A tyrosine on one strand of the DUF2283 domain-containing protein from Corynebacterium aquilae marks the site addressed here, among small polar, greasy and acidic side chains. The binder is a nanobody, and both chains are numbered sequentially, without an antibody numbering scheme. Nothing here is measured: every structure and outcome is a computer prediction.

Target: MSFHVTQNTELDVAYIQLNSNPIAQSREIGQTLIVDVDKFDQAVGVELLSLSHIPLPEDIEKLAHVNKNDVAQLKMGLQTIQRSSVSSGSPTNRSRVDATTQTPTLDPC

Starting nanobody: QVQLVESGGGLVQAGGSLRLSCAASGSTDGILARGWYRQAPGKQRELVAAILSNGRLYYADSVKGRFTLSRDNAKNTVYLQMNSLKPEDTAVYYCNVLQSREYWGQGTQVTVSS

Each mutant is built on and compared with the parent, the best design so far. Edited positions always belong to the nanobody.

## Position 101

Q: In CDR3, R101 only grazes the target's H4. What does R to Y at position 101 do?

A: Predicted binding is stronger, and this mutant becomes the parent. Y101 rests against H4, probably because a flat ring offers histidine a better surface than a flexible, charged chain does.

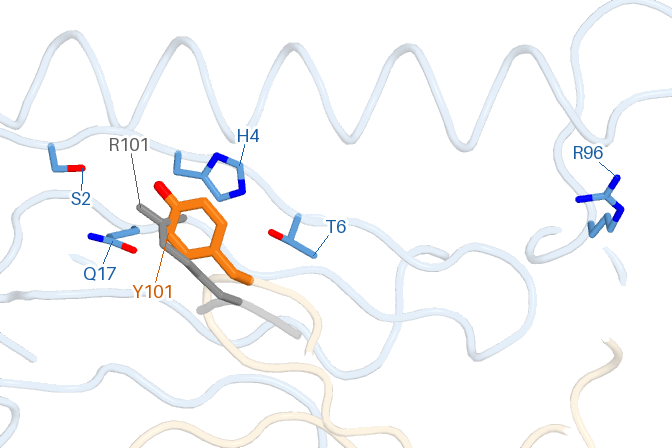
R to Y at position 101 near target H4, with the old side chain gray, the new one orange and target residues blue. Only one of the repeated predictions is pictured each time, with dashes for its possible hydrogen bonds; the text follows the consensus of the predictions, so the two can differ.

## Positions 100 and 101

Q: S100 hydrogen-bonds through its backbone to the target's H4 and T6, lies against Y15 and bonds to Q17. What follows from S to E at position 100 with Y to R at position 101, the residue resting on H4?

A: Computed binding goes down sharply. The nanobody shifts, and E100 keeps the backbone bonds but leaves Y15 and Q17. R101 merely brushes target T6, which the nanobody's L98 no longer touches. Glutamate may be too large here, but the ring at 101 is lost too.

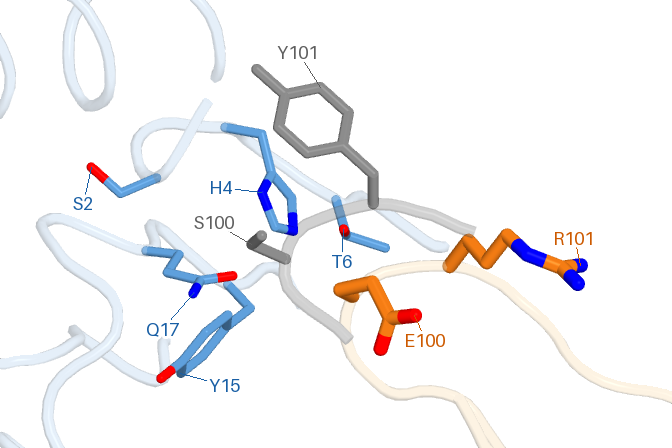
S to E at position 100 and Y to R at position 101, near target H4, T6, Y15 and Q17.

## Positions 32 and 98

Q: L32 in CDR1 touches the target's V13, A14, Y15, E47 and L49, while L98 in CDR3 meets T6. How do L to R at position 32 and L to F at position 98 fare?

A: Predicted binding is much weaker. R32 forms salt bridges with target D36 and E47, and F98 spreads along the target from T6 to N8 and V13 to Y15. But the nanobody moves, giving up contacts with target I23, L11 and Q17. The added bulk may displace more than it gains.

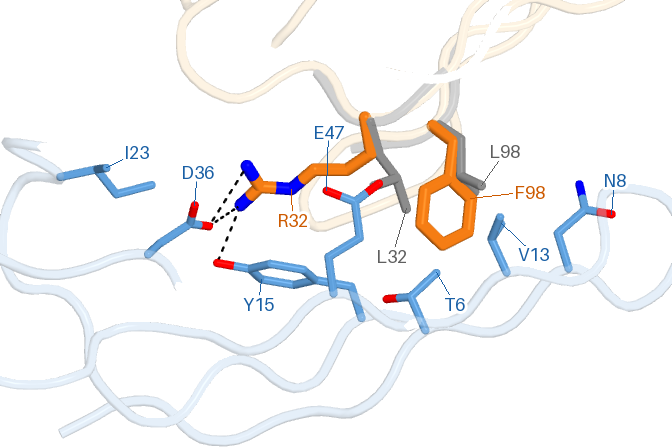
L to R at position 32 and L to F at position 98 near target V13, D36 and E47, with the old binder laid onto the new pose.

## Position 29

Q: D29 in CDR1 leans on the target's I23. What about D to G at position 29?

A: Computed binding holds steady, and the parent stays. G29 hardly reaches I23, so that contact seems to contribute little.

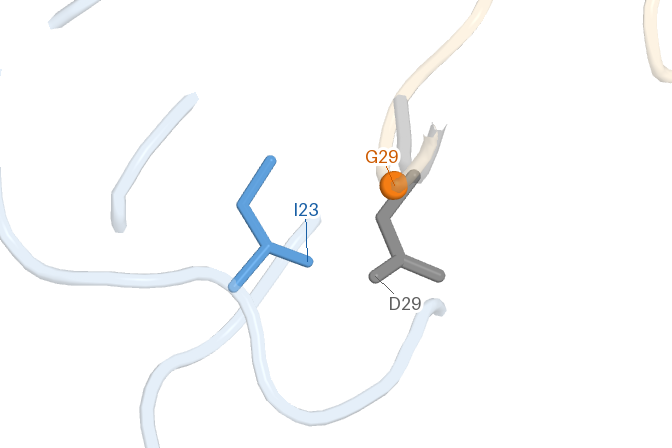
D to G at position 29 beside target I23.

## Position 52

Q: L52 in CDR2 sits against the target's V13. What happens with L to N at position 52?

A: There is a large drop in computed binding. N52 holds no lasting contact with the target. Valine has nothing to offer a polar amide, so this spot probably needs a hydrophobic partner.

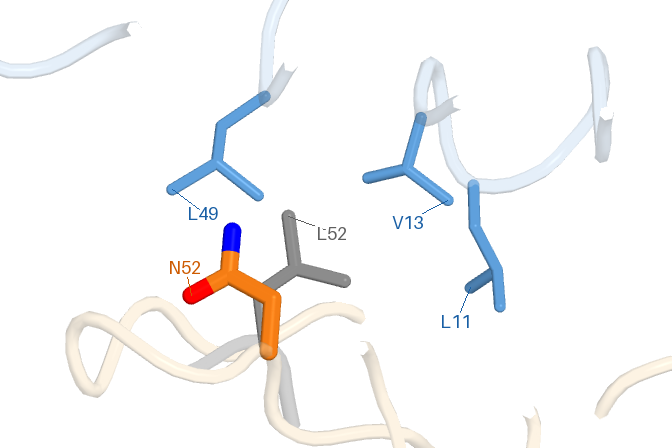
L to N at position 52 near target L11, V13 and L49.

## Position 54

Q: N54 in CDR2 hydrogen-bonds to the backbone of the target's Q31 and touches L49. What is the effect of N to S at position 54?

A: Predicted binding is far weaker. S54 only skims Q31 and L49. Serine is polar too, but seems too short to replace the amide.

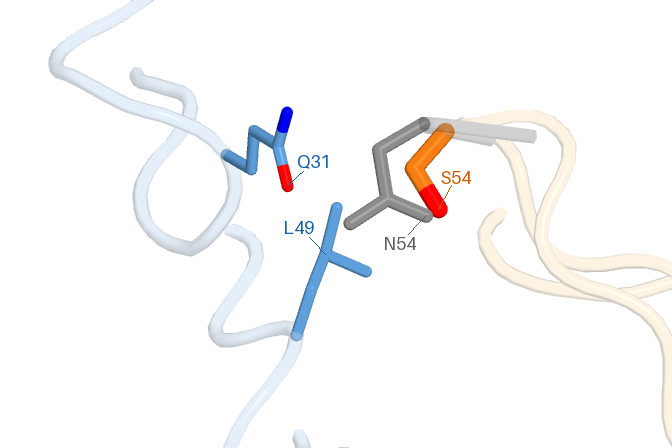
N to S at position 54 near target Q31 and L49.

## Positions 32 and 100

Q: L32 covers the target from V13 to Y15, plus E47 and L49, and S100 meets H4, T6, Y15 and Q17. What comes of L to A at position 32 and S to A at position 100?

A: Computed binding goes up, and both edits pass into the parent. A32 touches only target E47. A100 keeps the backbone bond to T6 and stays against Y15 and Q17, without the bonds to H4 and Q17. The nanobody's L98 now also reaches target N8 and V13. Smaller side chains may let CDR3 settle closer, though neither edit can be credited alone.

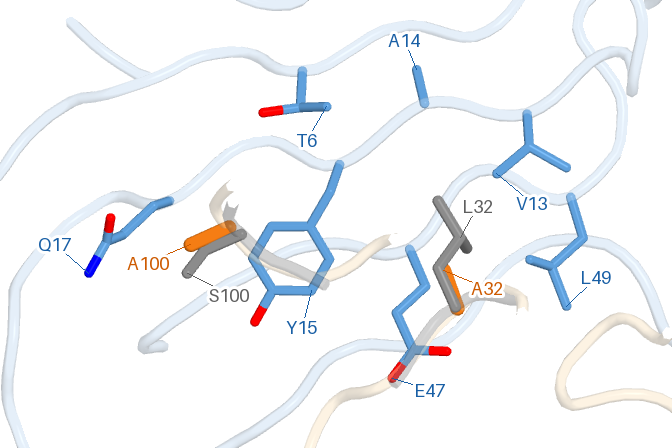
L to A at position 32 and S to A at position 100, near target V13, Y15, Q17 and E47.

## Positions 54 and 98

Q: N54 bonds to the backbone of the target's Q31, and L98 lies across T6, N8 and V13. How does the design take N to D at position 54 with L to A at position 98?

A: Predicted binding is much weaker, and no reliable arrangement of the complex emerges, so contacts cannot explain it. Aspartate lacks asparagine's hydrogen-bond donor and alanine lacks leucine's reach; either could matter.

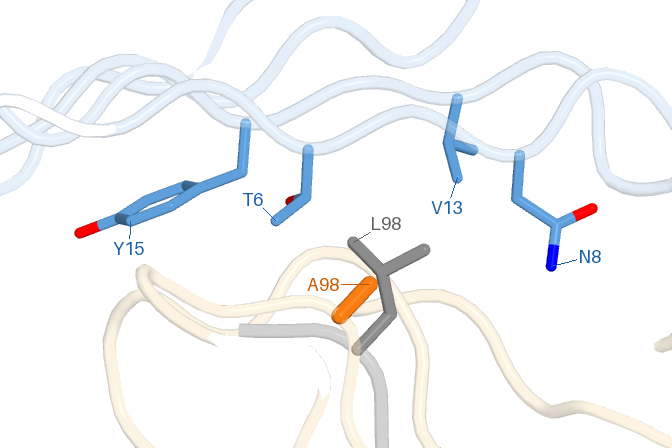
L to A at position 98 near target T6, N8, V13 and Y15.

## Position 56

Q: R56 in CDR2 hydrogen-bonds to the backbone of the target's L11. What does R to Y at position 56 change?

A: Predicted binding is about the same, so the edit is not adopted. The nanobody repositions, with Y56 bonding to target Q31 and touching R96 and P104. The new contacts apparently just offset the old one.

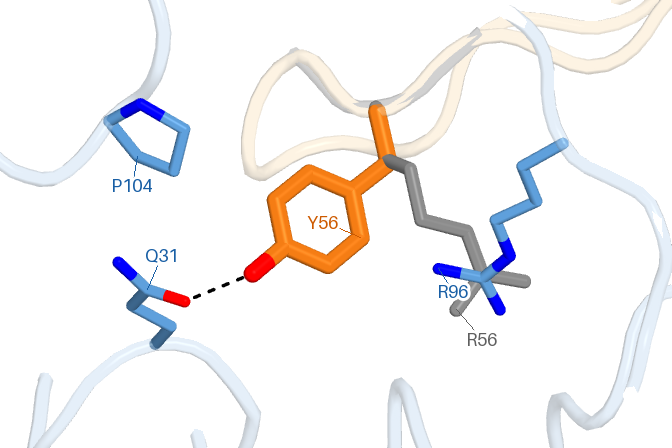
R to Y at position 56 near target Q31, R96 and P104, with the old binder laid onto the new pose.

## Positions 98 and 99

Q: L98 spans the target's T6, N8 and V13, while neighbouring Q99 lightly brushes T6 and Y15. What results from L to N at position 98 and Q to R at position 99?

A: Computed binding goes down steeply. In a shifted complex, N98 scarcely meets T6 and N8, and R99 takes over the backbone bond to T6 from the nanobody's A100. Lost hydrophobic contact and a displaced CDR3 are both plausible causes.

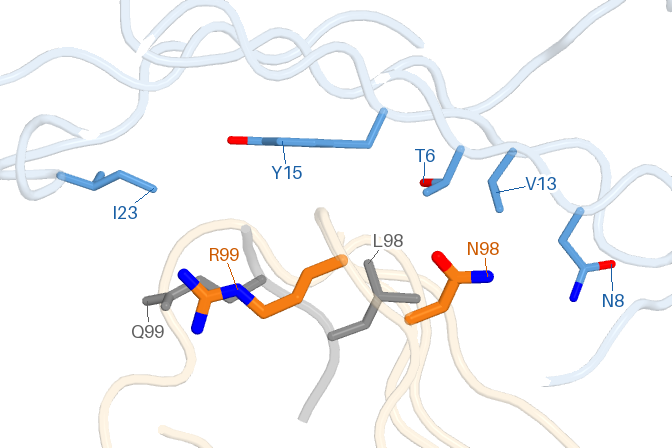
L to N at position 98 and Q to R at position 99, near target T6, N8 and V13.

## Positions 31 and 98

Q: I31 in CDR1 just reaches the target's E47, and L98 contacts T6, N8 and V13. What about I to W at position 31 with L to F at position 98?

A: Predicted binding is weaker. W31 still only grazes E47, while F98 adds target Q7 and A14. The contacts do not explain the loss, though one of the rings may fit awkwardly.

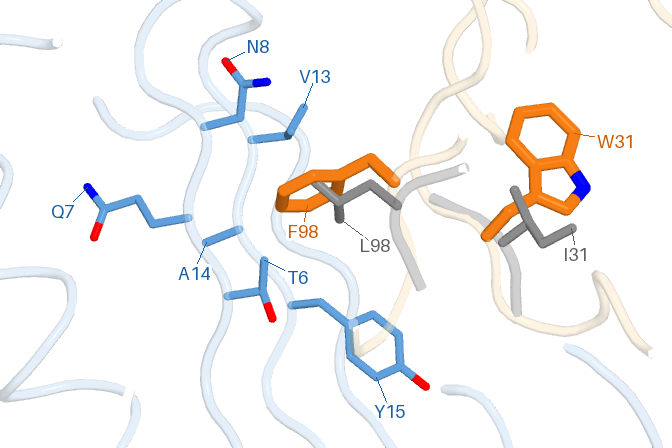
I to W at position 31 and L to F at position 98, near target T6, N8, V13 and A14.

## Position 54 again

Q: N54 holds the backbone of the target's Q31 and adjoins L49. How does N to F at position 54 turn out?

A: Down goes computed binding, by a wide margin. F54 touches target E28, Q31, I34 and L49, but the hydrogen bond is gone and the nanobody moves. As with serine, the missing amide is the likely problem.

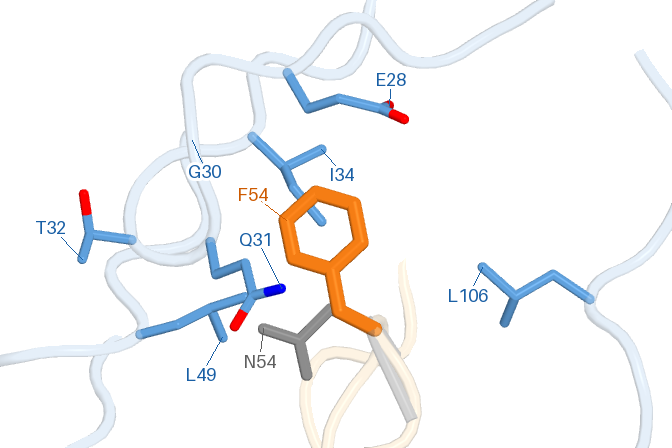
N to F at position 54 near target E28, Q31, I34 and L49, with the old binder laid onto the new pose.

## Positions 29 and 52

Q: D29 touches the target's I23, and L52 its V13. What follows from D to M at position 29 and L to K at position 52?

A: Predicted binding is far weaker. M29 hardly meets I23, while K52 stays by V13 and bonds to the target backbone at L11 and L49. The nanobody shifts: its Q99 gains contacts, but its A32, N54 and L98 lose their hold on target E47, Q31 and T6. Since position 29 tolerates glycine, lysine is the likelier cause.

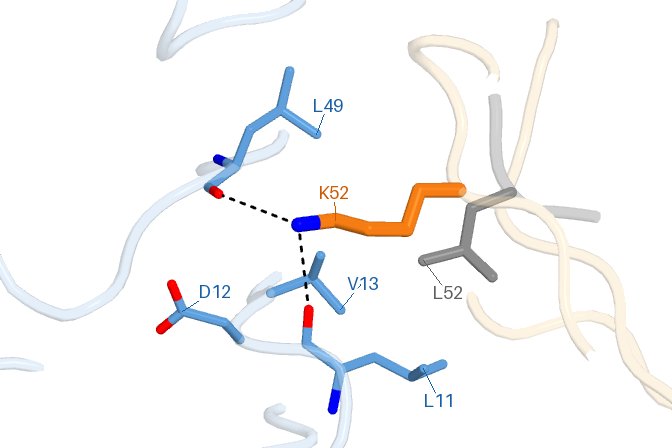
L to K at position 52 near target L11, V13 and L49.

## Positions 53 and 56

Q: In CDR2, S53 hydrogen-bonds to the target's E47, and R56 to its backbone at L11. What do S to Y at position 53 and R to Y at position 56 do together?

A: Predicted binding is stronger, and this mutant is the new parent. The complex adjusts, with Y53 lying across target S26, E28 and I34, and Y56 against target A99. Because Y56 alone makes no clear difference, the gain probably comes from Y53 covering new surface, alone or helped by Y56.

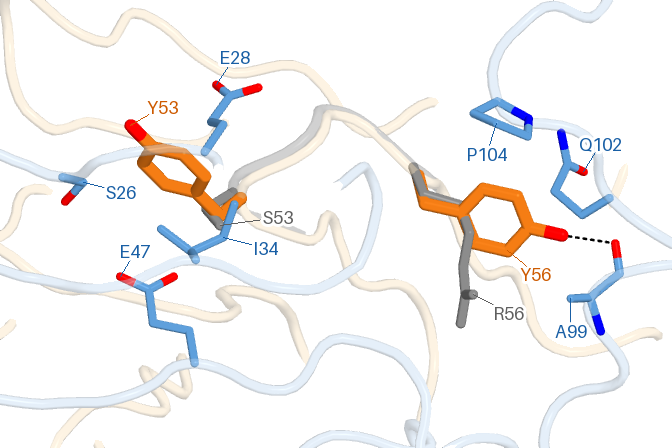
S to Y at position 53 and R to Y at position 56 near target S26, E28, I34 and A99, with the old binder laid onto the new pose.

## Positions 32 and 58

Q: A32 touches the target's E47, and Y58 in CDR2 rests on its L11. What happens with A to P at position 32 and Y to F at position 58?

A: Computed binding goes down heavily, and the nanobody has no dependable placement, leaving no contacts to interpret. Proline may distort CDR1, though the lost hydroxyl at 58 is not tested separately.

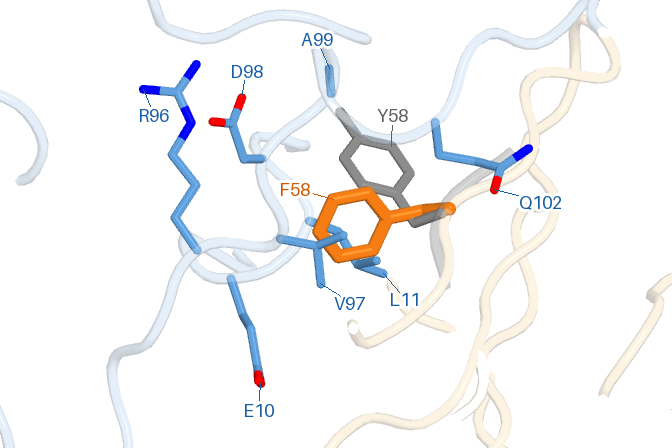
Y to F at position 58 near target E10 and L11, with the mutant laid onto the earlier design's pose.

## Positions 58 and 100

Q: Y58 meets the target's L11, while A100 bonds to T6 and lies against Y15 and Q17. What comes of Y to D at position 58 and A to S at position 100?

A: Predicted binding is essentially unchanged, and the parent stays. D58 forms a salt bridge with target R94, S100 adds a hydrogen bond to Q17, and the nanobody's L47 gains a backbone bond to target E10. These may compensate for the lost ring.

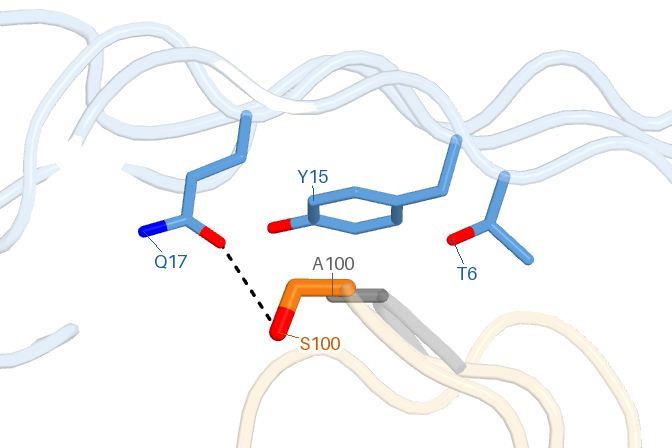
A to S at position 100 near target T6, Y15 and Q17.

## What the target wants

The best design carries A32, Y53, Y56, A100 and Y101. Its predicted binding is much stronger than the starting nanobody's, and its interface is modelled with confidence.

Final nanobody: QVQLVESGGGLVQAGGSLRLSCAASGSTDGIAARGWYRQAPGKQRELVAAILYNGYLYYADSVKGRFTLSRDNAKNTVYLQMNSLKPEDTAVYYCNVLQAYEYWGQGTQVTVSS

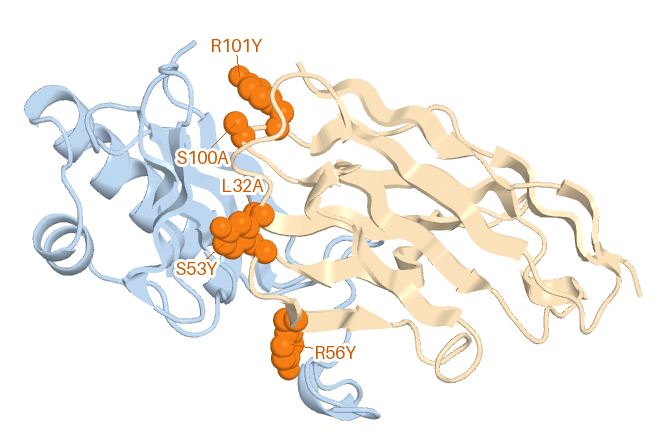
The final complex, with the target pale blue, the binder pale orange and side chains that differ from the start as orange spheres.

In CDR2, the predictions favor leucine at 52 against target V13, asparagine at 54 for the backbone of target Q31, and tyrosine at 53, tested only with Y56, over target S26, E28 and I34. In CDR3, they favor a small residue at 100 with its backbone bonded to target T6, and tyrosine at 101 against target H4. Leucine at 98, across target T6, N8 and V13, looks worth keeping, although it is only ever replaced alongside other edits. Alanine suits 32, also on paired evidence, while 29, 56 and 58 appear more forgiving.

The predictions argue against polar or charged residues at 52, replacing the amide at 54, and probably arginine or proline at 32. Extra contacts, even salt bridges, do not raise predicted binding when they come at the cost of these anchors.